Interviewer: The target is an archaeal dinitrogenase iron-molybdenum cofactor biosynthesis domain-containing protein: MKICVTAEEPQLSSLIAEEFGHAPYFIIYDSFTQKWDAVPNDAGPSTEGAGMVAAEQIARLEADVVLTGFIGPHGVKKLRSRNIKIIQDEEGTVEAAIKKYIKKHGNECVPAKTSTRTDFPE

The starting nanobody, numbered sequentially, is: QLQLVESGGGLVQAGGSLRLSCTASGSTINMGWFRQGPGKEREFVAVIFEILDVTYYVDSVKGRFTISRDNAKNTLYLQMNSLKSEDTAVYYCAANSARDPETLYWGKGTRVTVSS

The two are predicted to dock like this:
């Protein structure tokens, strides 16, 4: 699954951004490959509807869940319309939030049965 | 190509213990255990997420099973305690290769039979 976290800086050691729409970065972490990337938020500091712009960008990143600080109702509505789970009011580092999520929801973070690969050894 | 070799399966009485091992032929990212009981689909048991060093267990084995890894030996372990008849299954090691992280590789499995 892909976990998106709002971040103040582009590293896993970064603090989670306190506000969703104006977060400087989004960190996208793939729990299967353990690859991650940081992307700058397309919404600038003066962008009206920053929560909507941020939510649309995160949907294009194919996130399954967003971990963030505060998120306004328009961002919530947009993410939910795309079936993106929201964990709000997160604090601390990006890494700590991802670990906490996996410890609680790890059944969602492991590969399901892969139909394009062998289900059994040959 | 990553190769995984499981060992440590066998016949054990209910309440007993077994320790499974899985040795990988190369560098891995995630390593975990799955199992397939008679007439059932393969199910997740336990995993280690290497980069975050976090473990996760299916609810039915929490407190009884312990997953661990020896990185120097490229070996994954599953300590199974307080075994129950419903733990009877073929246990499979699974891992992602560091060179091909999009692919999940499987071992041939090791059979565990828990008798009452």
């Amino acid at each position: 699954m892909k976990i998106c976290v709002t971040a103040e800086e582009p590293q896993l050691s970064s603090l989670i951004a306190e506000e969703f729409g104006h977060a400087p970065y989004f960190i996208i972490y793939d729990s299967f490959t353990q690859k991650w990337d940081a992307v700058p938020n397309d919404a600038g500091p003066s962008t009206e509807g920053a929560g909507m712009v941020a939510a649309e960008q995160i949907a294009r990143l194919e996130a399954d869940v967003v971990l963030t600080g505060f998120i306004g109702p328009h961002g919530v509505k947009k993410l939910r319309s795309r079936n993106i789970k929201i964990i709000q009011d997160e604090e601390g580092t990006v890494e700590a939030a991802i670990k906490k999520y996996i410890k609680k929801h790890g059944n969602e973070c492991v590969p399901a049965k892969t139909s394009t690969r062998t289900d059994f050894p040959e | 190509q990553l190769q995984l070799v499981e060992s440590g399966g066998g016949l054990v009485q209910a309440g007993g213990s077994l320790r499974l091992s899985c040795t990988a032929s190369g560098s891995t990212i995630n390593m975990g255990w799955f199992r397939q009981g008679p007439g059932k689909e393969r199910e997740f048991v336990a995993v280690i997420f290497e980069i975050l060093d976090v473990t996760y267990y299916v609810d039915s084995v929490k407190g009884r099973f312990t997953i661990s890894r020896d990185n120097a030996k490229n070996t994954l372990y599953l300590q199974m305690n307080s075994l129950k008849s419903e733990d009877t299954a073929v246990y499979y090691c699974a891992a992602n290769s560091a060179r091909d992280p999009e692919t999940l590789y499987w071992g041939k499995g090791t059979r565990v039979t828990v008798s009452s």

Designer: Every structure and every effect on binding here comes from computation, not from an experiment.

Interviewer: The first design combines p.Ile29Gln in the nanobody's CDR1 loop with p.Leu52Arg in CDR2. What happens?

Designer: Ile29 rests on target Thr33 and Gln34, and Leu52 on target Tyr29, Glu95, Ile98 and Lys99. The pair underperforms the starting sequence in silico, with no reliable pose. Losing hydrophobic packing may be the cause, but either change could be responsible.

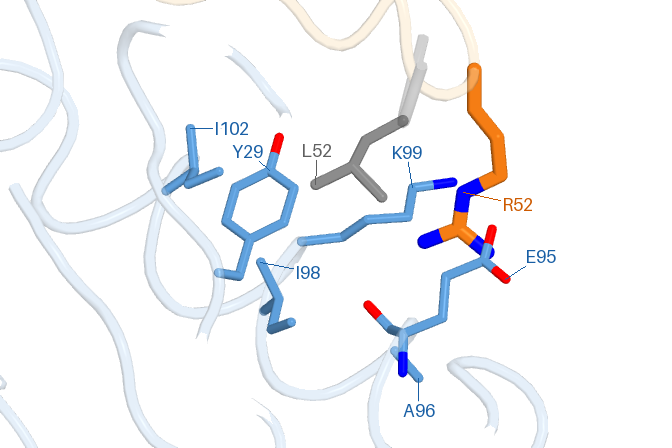
Here p.Leu52Arg is laid onto the parent's pose near target Tyr29, Ile98 and Lys99, with the old side chain gray, the new orange and the target blue. Here and below, any dashes link polar atoms that lie close in one sampled model; the text goes by what most predictions agree on, which may be fewer bonds.

Interviewer: What about p.Phe49His, in CDR2?

Designer: Phe49 lies against target Ile102 and Cys109. The design is predicted to bind more weakly, and its placement is uncertain. A smaller, more polar ring probably suits those nonpolar neighbours less.

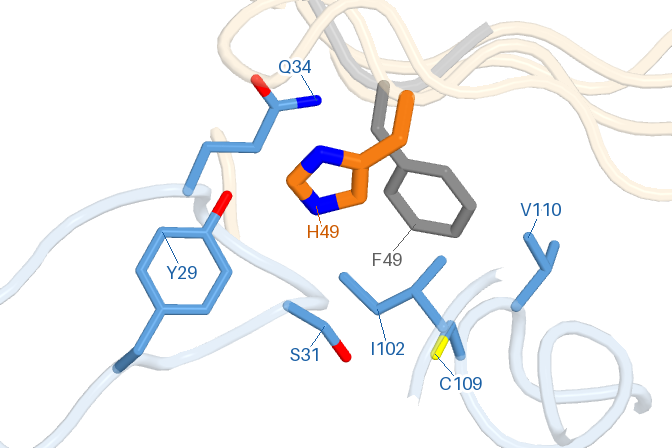
The change p.Phe49His is shown with target Ile102, Cys109 and Val110.

Interviewer: And p.Leu52Trp?

Designer: Leucine bridges target Tyr29, on a strand, and the helix bearing Ile98. The change is predicted to be neutral and is not kept. Tryptophan retains target Glu95 and Lys99 but leaves Tyr29 and Ile98. Gains elsewhere, including a hydrogen bond from binder Tyr56 to target Asn107, may offset the losses.

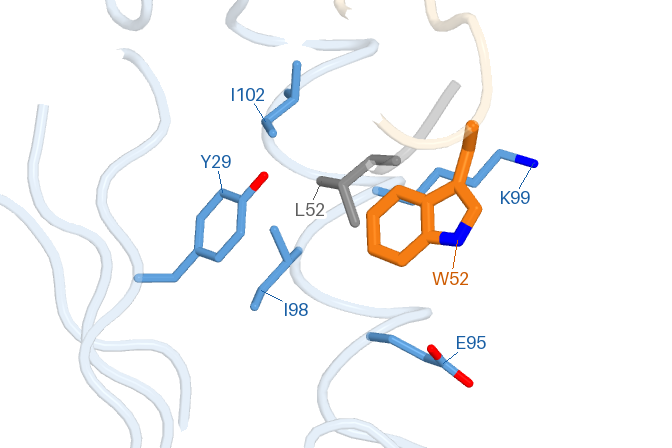
Target Tyr29, Glu95 and Lys99 appear around p.Leu52Trp.

Interviewer: How does p.Leu52Lys fare?

Designer: It replaces the same leucine beside target Ile98 and Lys99, and comes out behind in the prediction. No dependable pose emerges. A positive charge may be unwelcome on nonpolar surface next to another lysine.

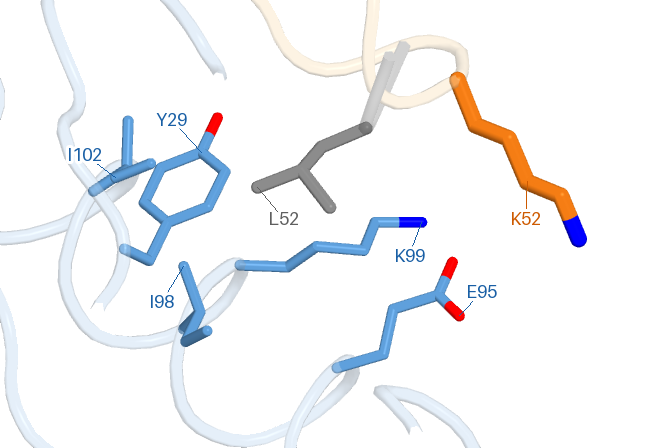
The change p.Leu52Lys is overlaid on the parent's pose beside target Glu95, Ile98 and Lys99.

Interviewer: What does p.Ile51Leu do next door?

Designer: Ile51 leans on target Gln34 and hydrogen-bonds to it through the backbone. Leucine outperforms it in silico, so this design becomes the parent sequence. Both interactions persist, so the contacts at this position don't explain the gain.

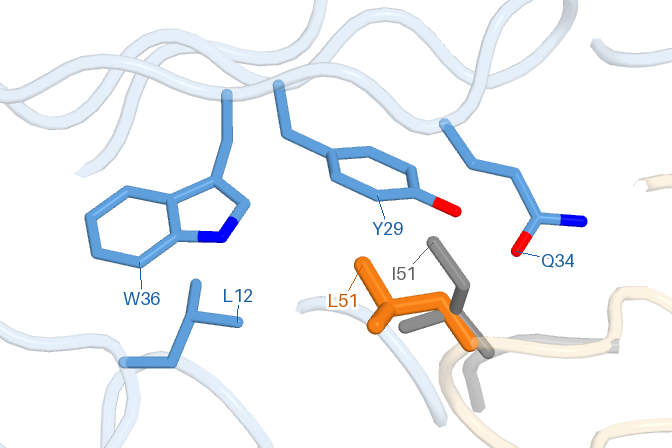
The change p.Ile51Leu appears with target Tyr29, Gln34 and Trp36.

Interviewer: Suppose p.Leu52Gly comes with p.Val54Asn?

Designer: In the new parent, Leu52 keeps its packing and has a backbone hydrogen bond to target Lys99, while Val54 touches target Lys99, Ile102 and Lys103. The calculation strongly disfavors the pair and cannot place it confidently. Together they probably strip nonpolar cover from the helix, though their shares are unknown.

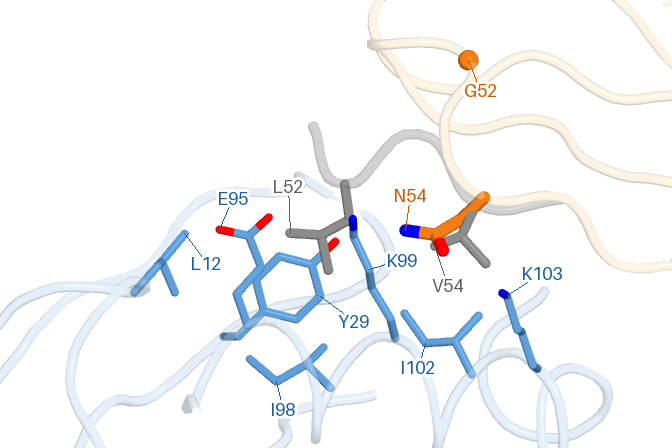
The changes p.Leu52Gly and p.Val54Asn are laid onto the parent's pose near target Lys99, Ile102 and Lys103.

Interviewer: And p.Pro101Asn, in CDR3?

Designer: Pro101 sits against target Thr33. Replacing it is predicted to be deleterious. There is no trustworthy pose to inspect, but proline's rigidity may help shape the loop.

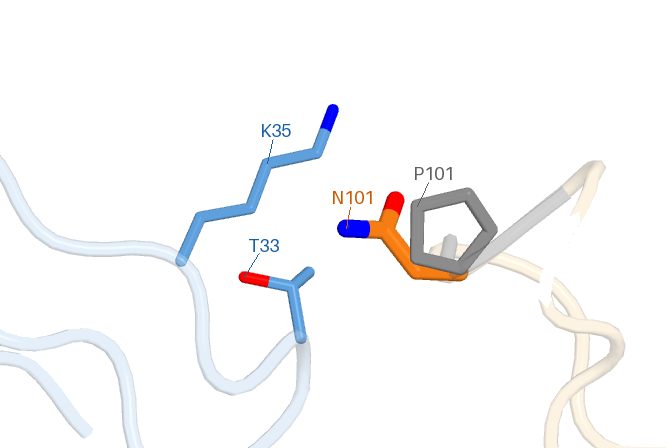
The change p.Pro101Asn is superposed on the parent's pose beside target Thr33 and Lys35.

Interviewer: What of p.Phe49Thr with p.Leu52Thr?

Designer: Phe49 covers target Ile102 and Cys109, and Leu52 the patch around target Tyr29 and Ile98. This design comes out far behind in the prediction, without a clear binding geometry. Two short, polar side chains plausibly leave those surfaces underfilled.

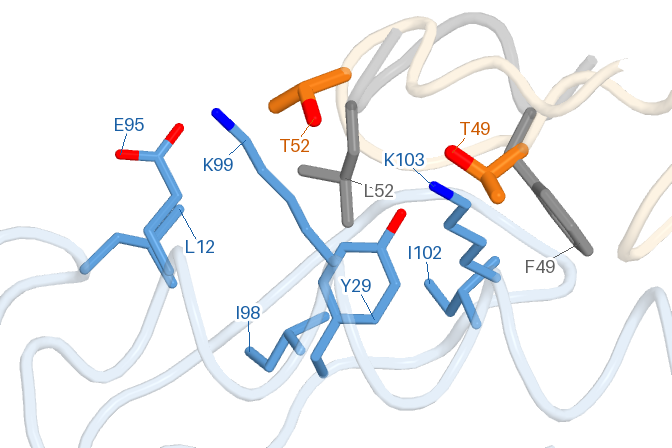
The changes p.Leu52Thr and p.Phe49Thr are shown with target Tyr29, Ile98 and Ile102.

Interviewer: And p.Phe49Lys alone?

Designer: It removes the ring lying on target Ile102 and Cys109, and is predicted to bind much more weakly. The pose is unresolved, but burying a charge there would likely be costly.

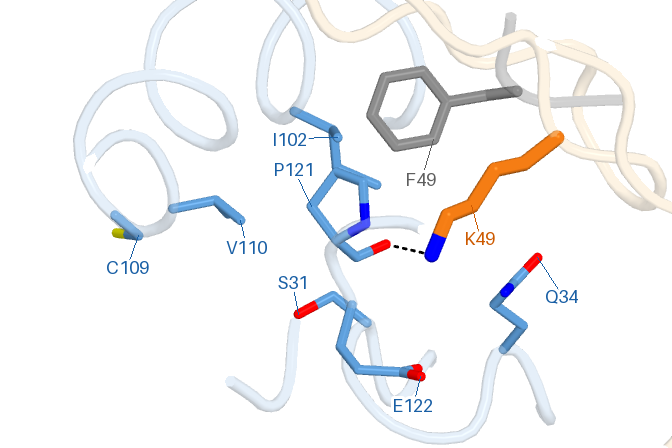
Target Ile102, Cys109 and Val110 are drawn around p.Phe49Lys.

Interviewer: How about p.Leu51Asn?

Designer: Leu51 has packing and a backbone hydrogen bond with target Gln34. The design underperforms in silico. Asparagine still touches and hydrogen-bonds to Gln34, but binder Leu52 loses target Glu95 and Ile98, and binder Glu102 approaches the like-charged target Asp30. The cost may therefore be indirect.

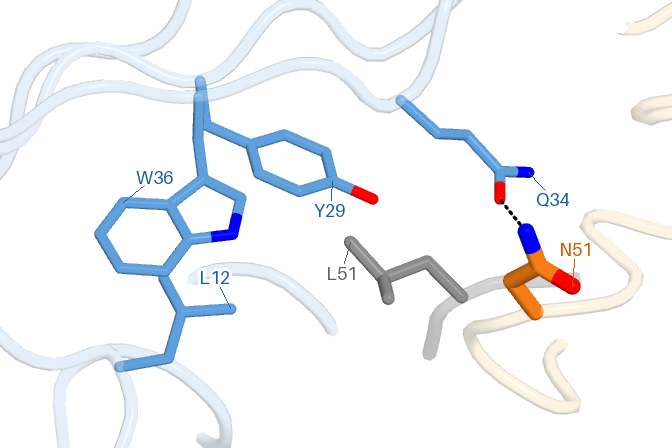
The change p.Leu51Asn is seen beside target Tyr29, Gln34 and Trp36.

Interviewer: What if p.Tyr56Leu accompanies p.Leu51Asn?

Designer: While Leu51 meets target Gln34, Tyr56, just past CDR2, rests on target Gly106 and Asn107 and hydrogen-bonds to the latter's backbone. The calculation disfavors the pair relative to the parent sequence. Leu56 touches target Ile102, Lys103 and Gly106 without that bond. Since p.Leu51Asn is already disfavored alone, the role of Leu56 is unclear.

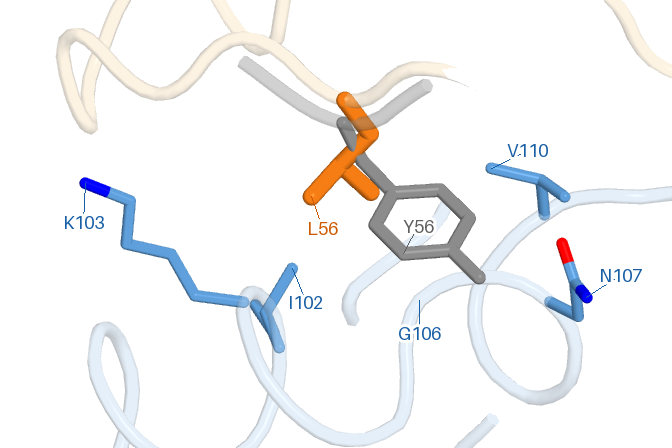
The change p.Tyr56Leu appears among target Ile102, Lys103, Gly106 and Asn107.

Interviewer: What happens with p.Leu52His?

Designer: The leucine spans target Tyr29, Glu95, Ile98 and Lys99. Histidine is predicted to be strongly deleterious and yields no reliable pose. As tryptophan is tolerated in the starting sequence, polarity seems a likelier problem than bulk.

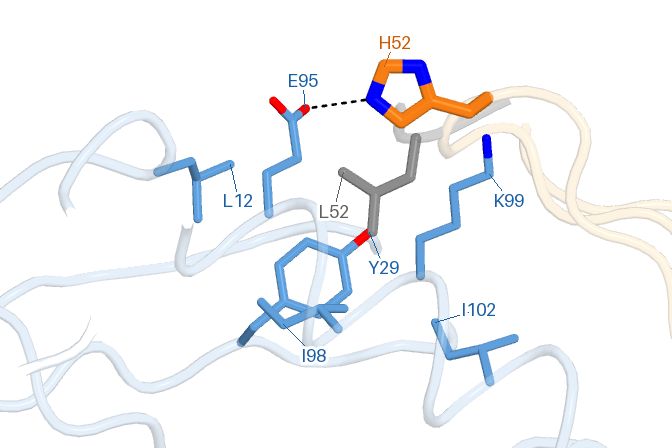
Target Tyr29, Ile98 and Lys99 are shown with p.Leu52His.

Interviewer: And p.Asn30Gln, in CDR1?

Designer: Asn30 hydrogen-bonds to target Gln34 and the backbone of Ser31 and Phe32. The design is predicted to bind more tightly and becomes the parent sequence. Gln30 keeps the Ser31 bond, adds one to the backbone of target Cys109 and touches Val110. The pose shifts, bringing binder Glu102 onto target Phe32 and binder Thr103 onto target Thr114. The extra methylene apparently lets the amide bridge two target loops.

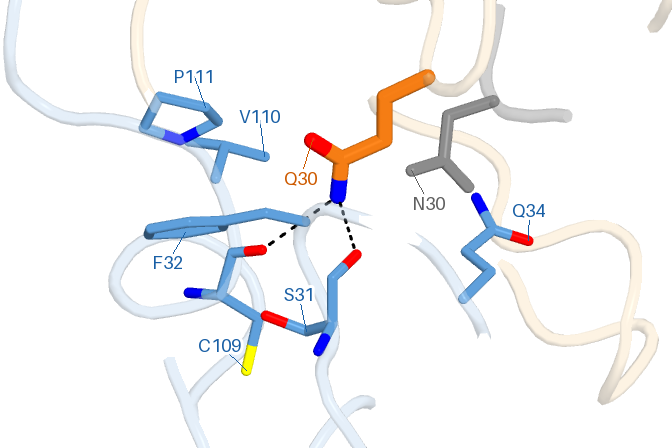
The change p.Asn30Gln is shown with target Ser31, Phe32, Cys109 and Val110.

Interviewer: What does p.Glu50Ser do in CDR2?

Designer: Glu50 contacts target Gln34 only through a backbone hydrogen bond. The change is predicted to be neutral, and the parent sequence stays. Serine makes the same bond, which suggests the charge is dispensable.

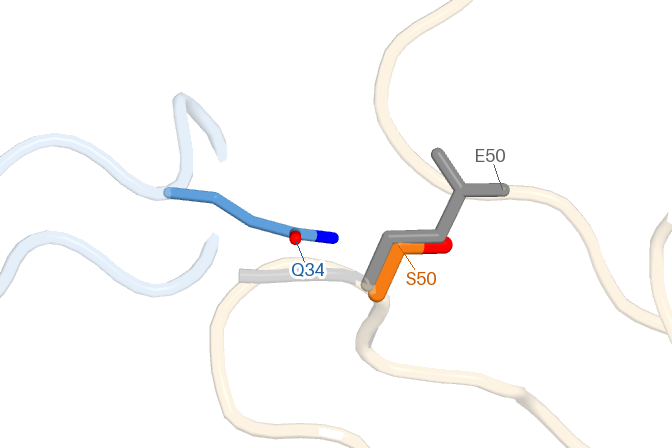
Target Gln34 is drawn beside p.Glu50Ser.

Interviewer: How do p.Ile29Leu and p.Leu51Val fare together?

Designer: Ile29 touches target Thr33 and Gln34, and Leu51 now touches target Tyr29 and Gln34. The pair comes out ahead in the prediction and is carried forward. Leu29 keeps Thr33 and forms a backbone hydrogen bond to Gln34, while Val51 keeps Gln34 but leaves Tyr29. The fit around Gln34 may improve, though neither change can be credited alone.

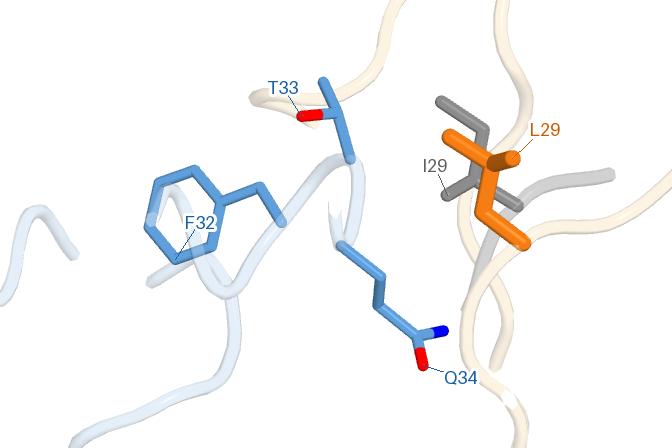
The change p.Ile29Leu appears with target Phe32, Thr33 and Gln34.

Interviewer: What about p.Gln30Asn with p.Thr103Asp?

Designer: Gln30 bridges target Ser31 and Cys109, and Thr103, in CDR3, lies on target Thr114 and Ser115. The design underperforms by a wide margin in silico. The pose moves, Asn30 returns to its earlier partners, and Asp103 only grazes target Phe32. Losing the bridge probably contributes, and the lost CDR3 packing may too.

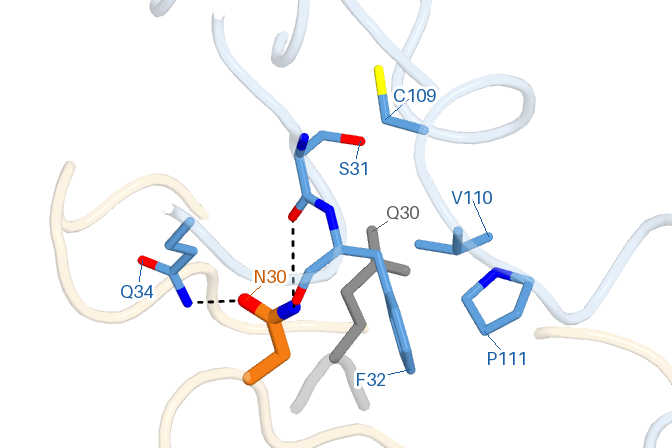
Target Ser31, Gln34 and Cys109 are drawn around p.Gln30Asn.

Interviewer: And p.Phe49Glu with p.Leu104Phe?

Designer: Phe49 rests on target Ile102 and Cys109. Leu104, in CDR3, touches target Pro111 and pairs backbone to backbone with Lys113 and Ser115. The calculation strongly disfavors this design. Phe104 keeps those contacts and adds target Val110, while Glu49 hydrogen-bonds to target Tyr29 but loses Cys109. Given the earlier results at position 49, the charge is the likelier culprit, though it isn't isolated here.

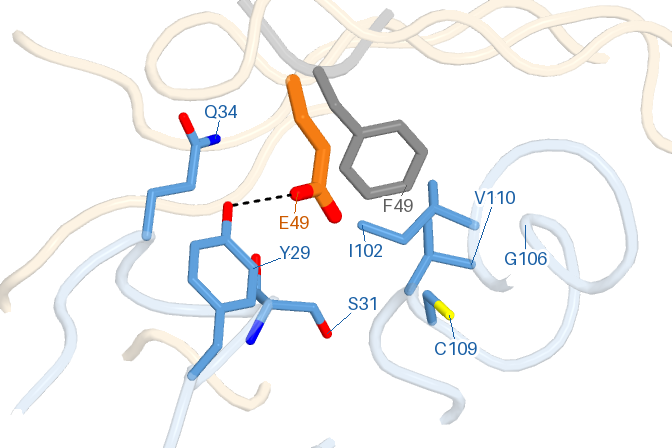
The change p.Phe49Glu is seen with target Tyr29, Ile102 and Cys109.

Interviewer: How does p.Glu50Ile compare with the parent sequence?

Designer: Glu50 still offers just its backbone bond to target Gln34. Isoleucine is predicted to be beneficial and is kept. That bond remains, binder Phe49 and Leu52 gain contacts with Gln34, and binder Tyr56 gains a hydrogen bond to target Asn107, although Leu52 leaves target Glu95 and Ile98. Serine also removes the charge, without benefit, so the branched side chain may help by shaping the loop.

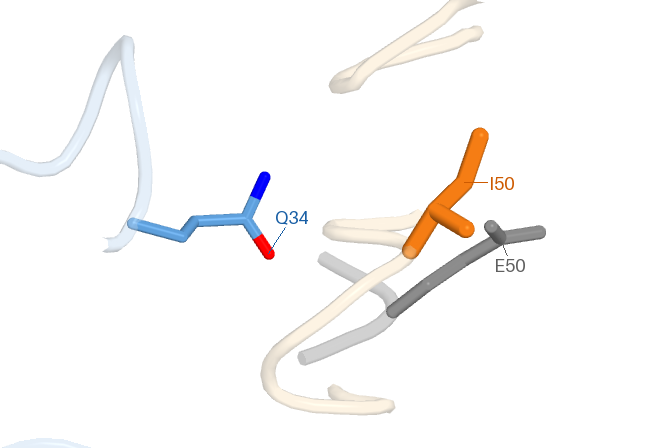
The change p.Glu50Ile is shown next to target Gln34.

Interviewer: And p.Glu102Ser, in CDR3?

Designer: Glu102 lies against target Phe32. The design comes out level in the prediction and is not adopted. Serine only brushes target Phe32, Pro111 and Lys113, so the glutamate's packing seems to matter little.

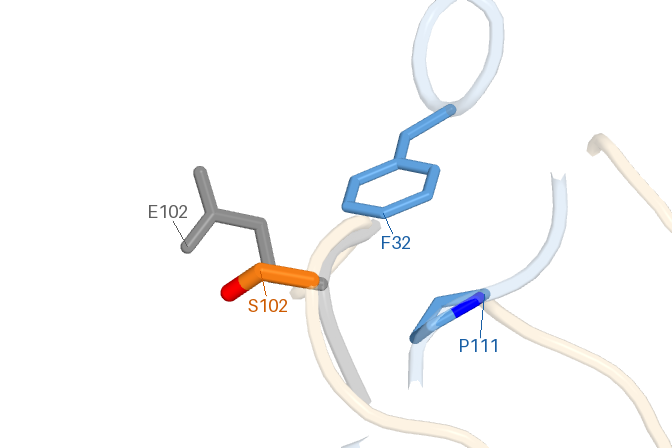
Target Phe32 and Pro111 appear beside p.Glu102Ser.

Interviewer: Which design is best overall?

Designer: The one carrying p.Ile29Leu, p.Asn30Gln, p.Glu50Ile and p.Ile51Val, which is predicted to bind far more tightly than the start, with a confidently modelled interface: QLQLVESGGGLVQAGGSLRLSCTASGSTLQMGWFRQGPGKEREFVAVIFIVLDVTYYVDSVKGRFTISRDNAKNTLYLQMNSLKSEDTAVYYCAANSARDPETLYWGKGTRVTVSS

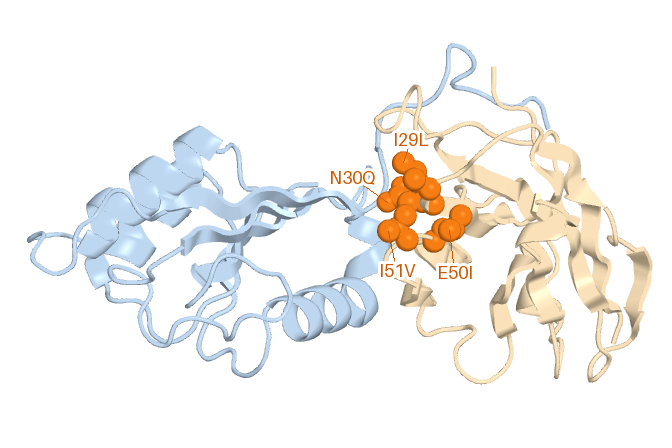
The whole final complex has the target in pale blue, the binder in pale orange and the side chains that differ from the start as orange spheres.

Interviewer: So what does this target want from a binder?

Designer: The predictions favor backbone hydrogen bonds to target Gln34 from binder positions 29, 50, 51 and 52, all carrying hydrophobic side chains. At 30 they favor glutamine, long enough to link the backbones of target Ser31 and Cys109. They prefer phenylalanine at 49, against target Ile102 and Cys109, and a large hydrophobic residue at 52, leucine or tryptophan, beside the target helix.

The best model also keeps binder Val54 on that helix, Tyr56 at target Asn107, Pro101 on target Phe32 and Thr33, and Thr103 and Leu104 along the target loop from Pro111 to Ser115. Of these, only the proline is supported by a single change. Binder position 102 tolerates serine.

The calculations argue against polar or charged residues at 49 and 52, and against asparagine at 30, 51 or 101. The target helix is rich in lysines, yet the predictions favor meeting it with nonpolar side chains.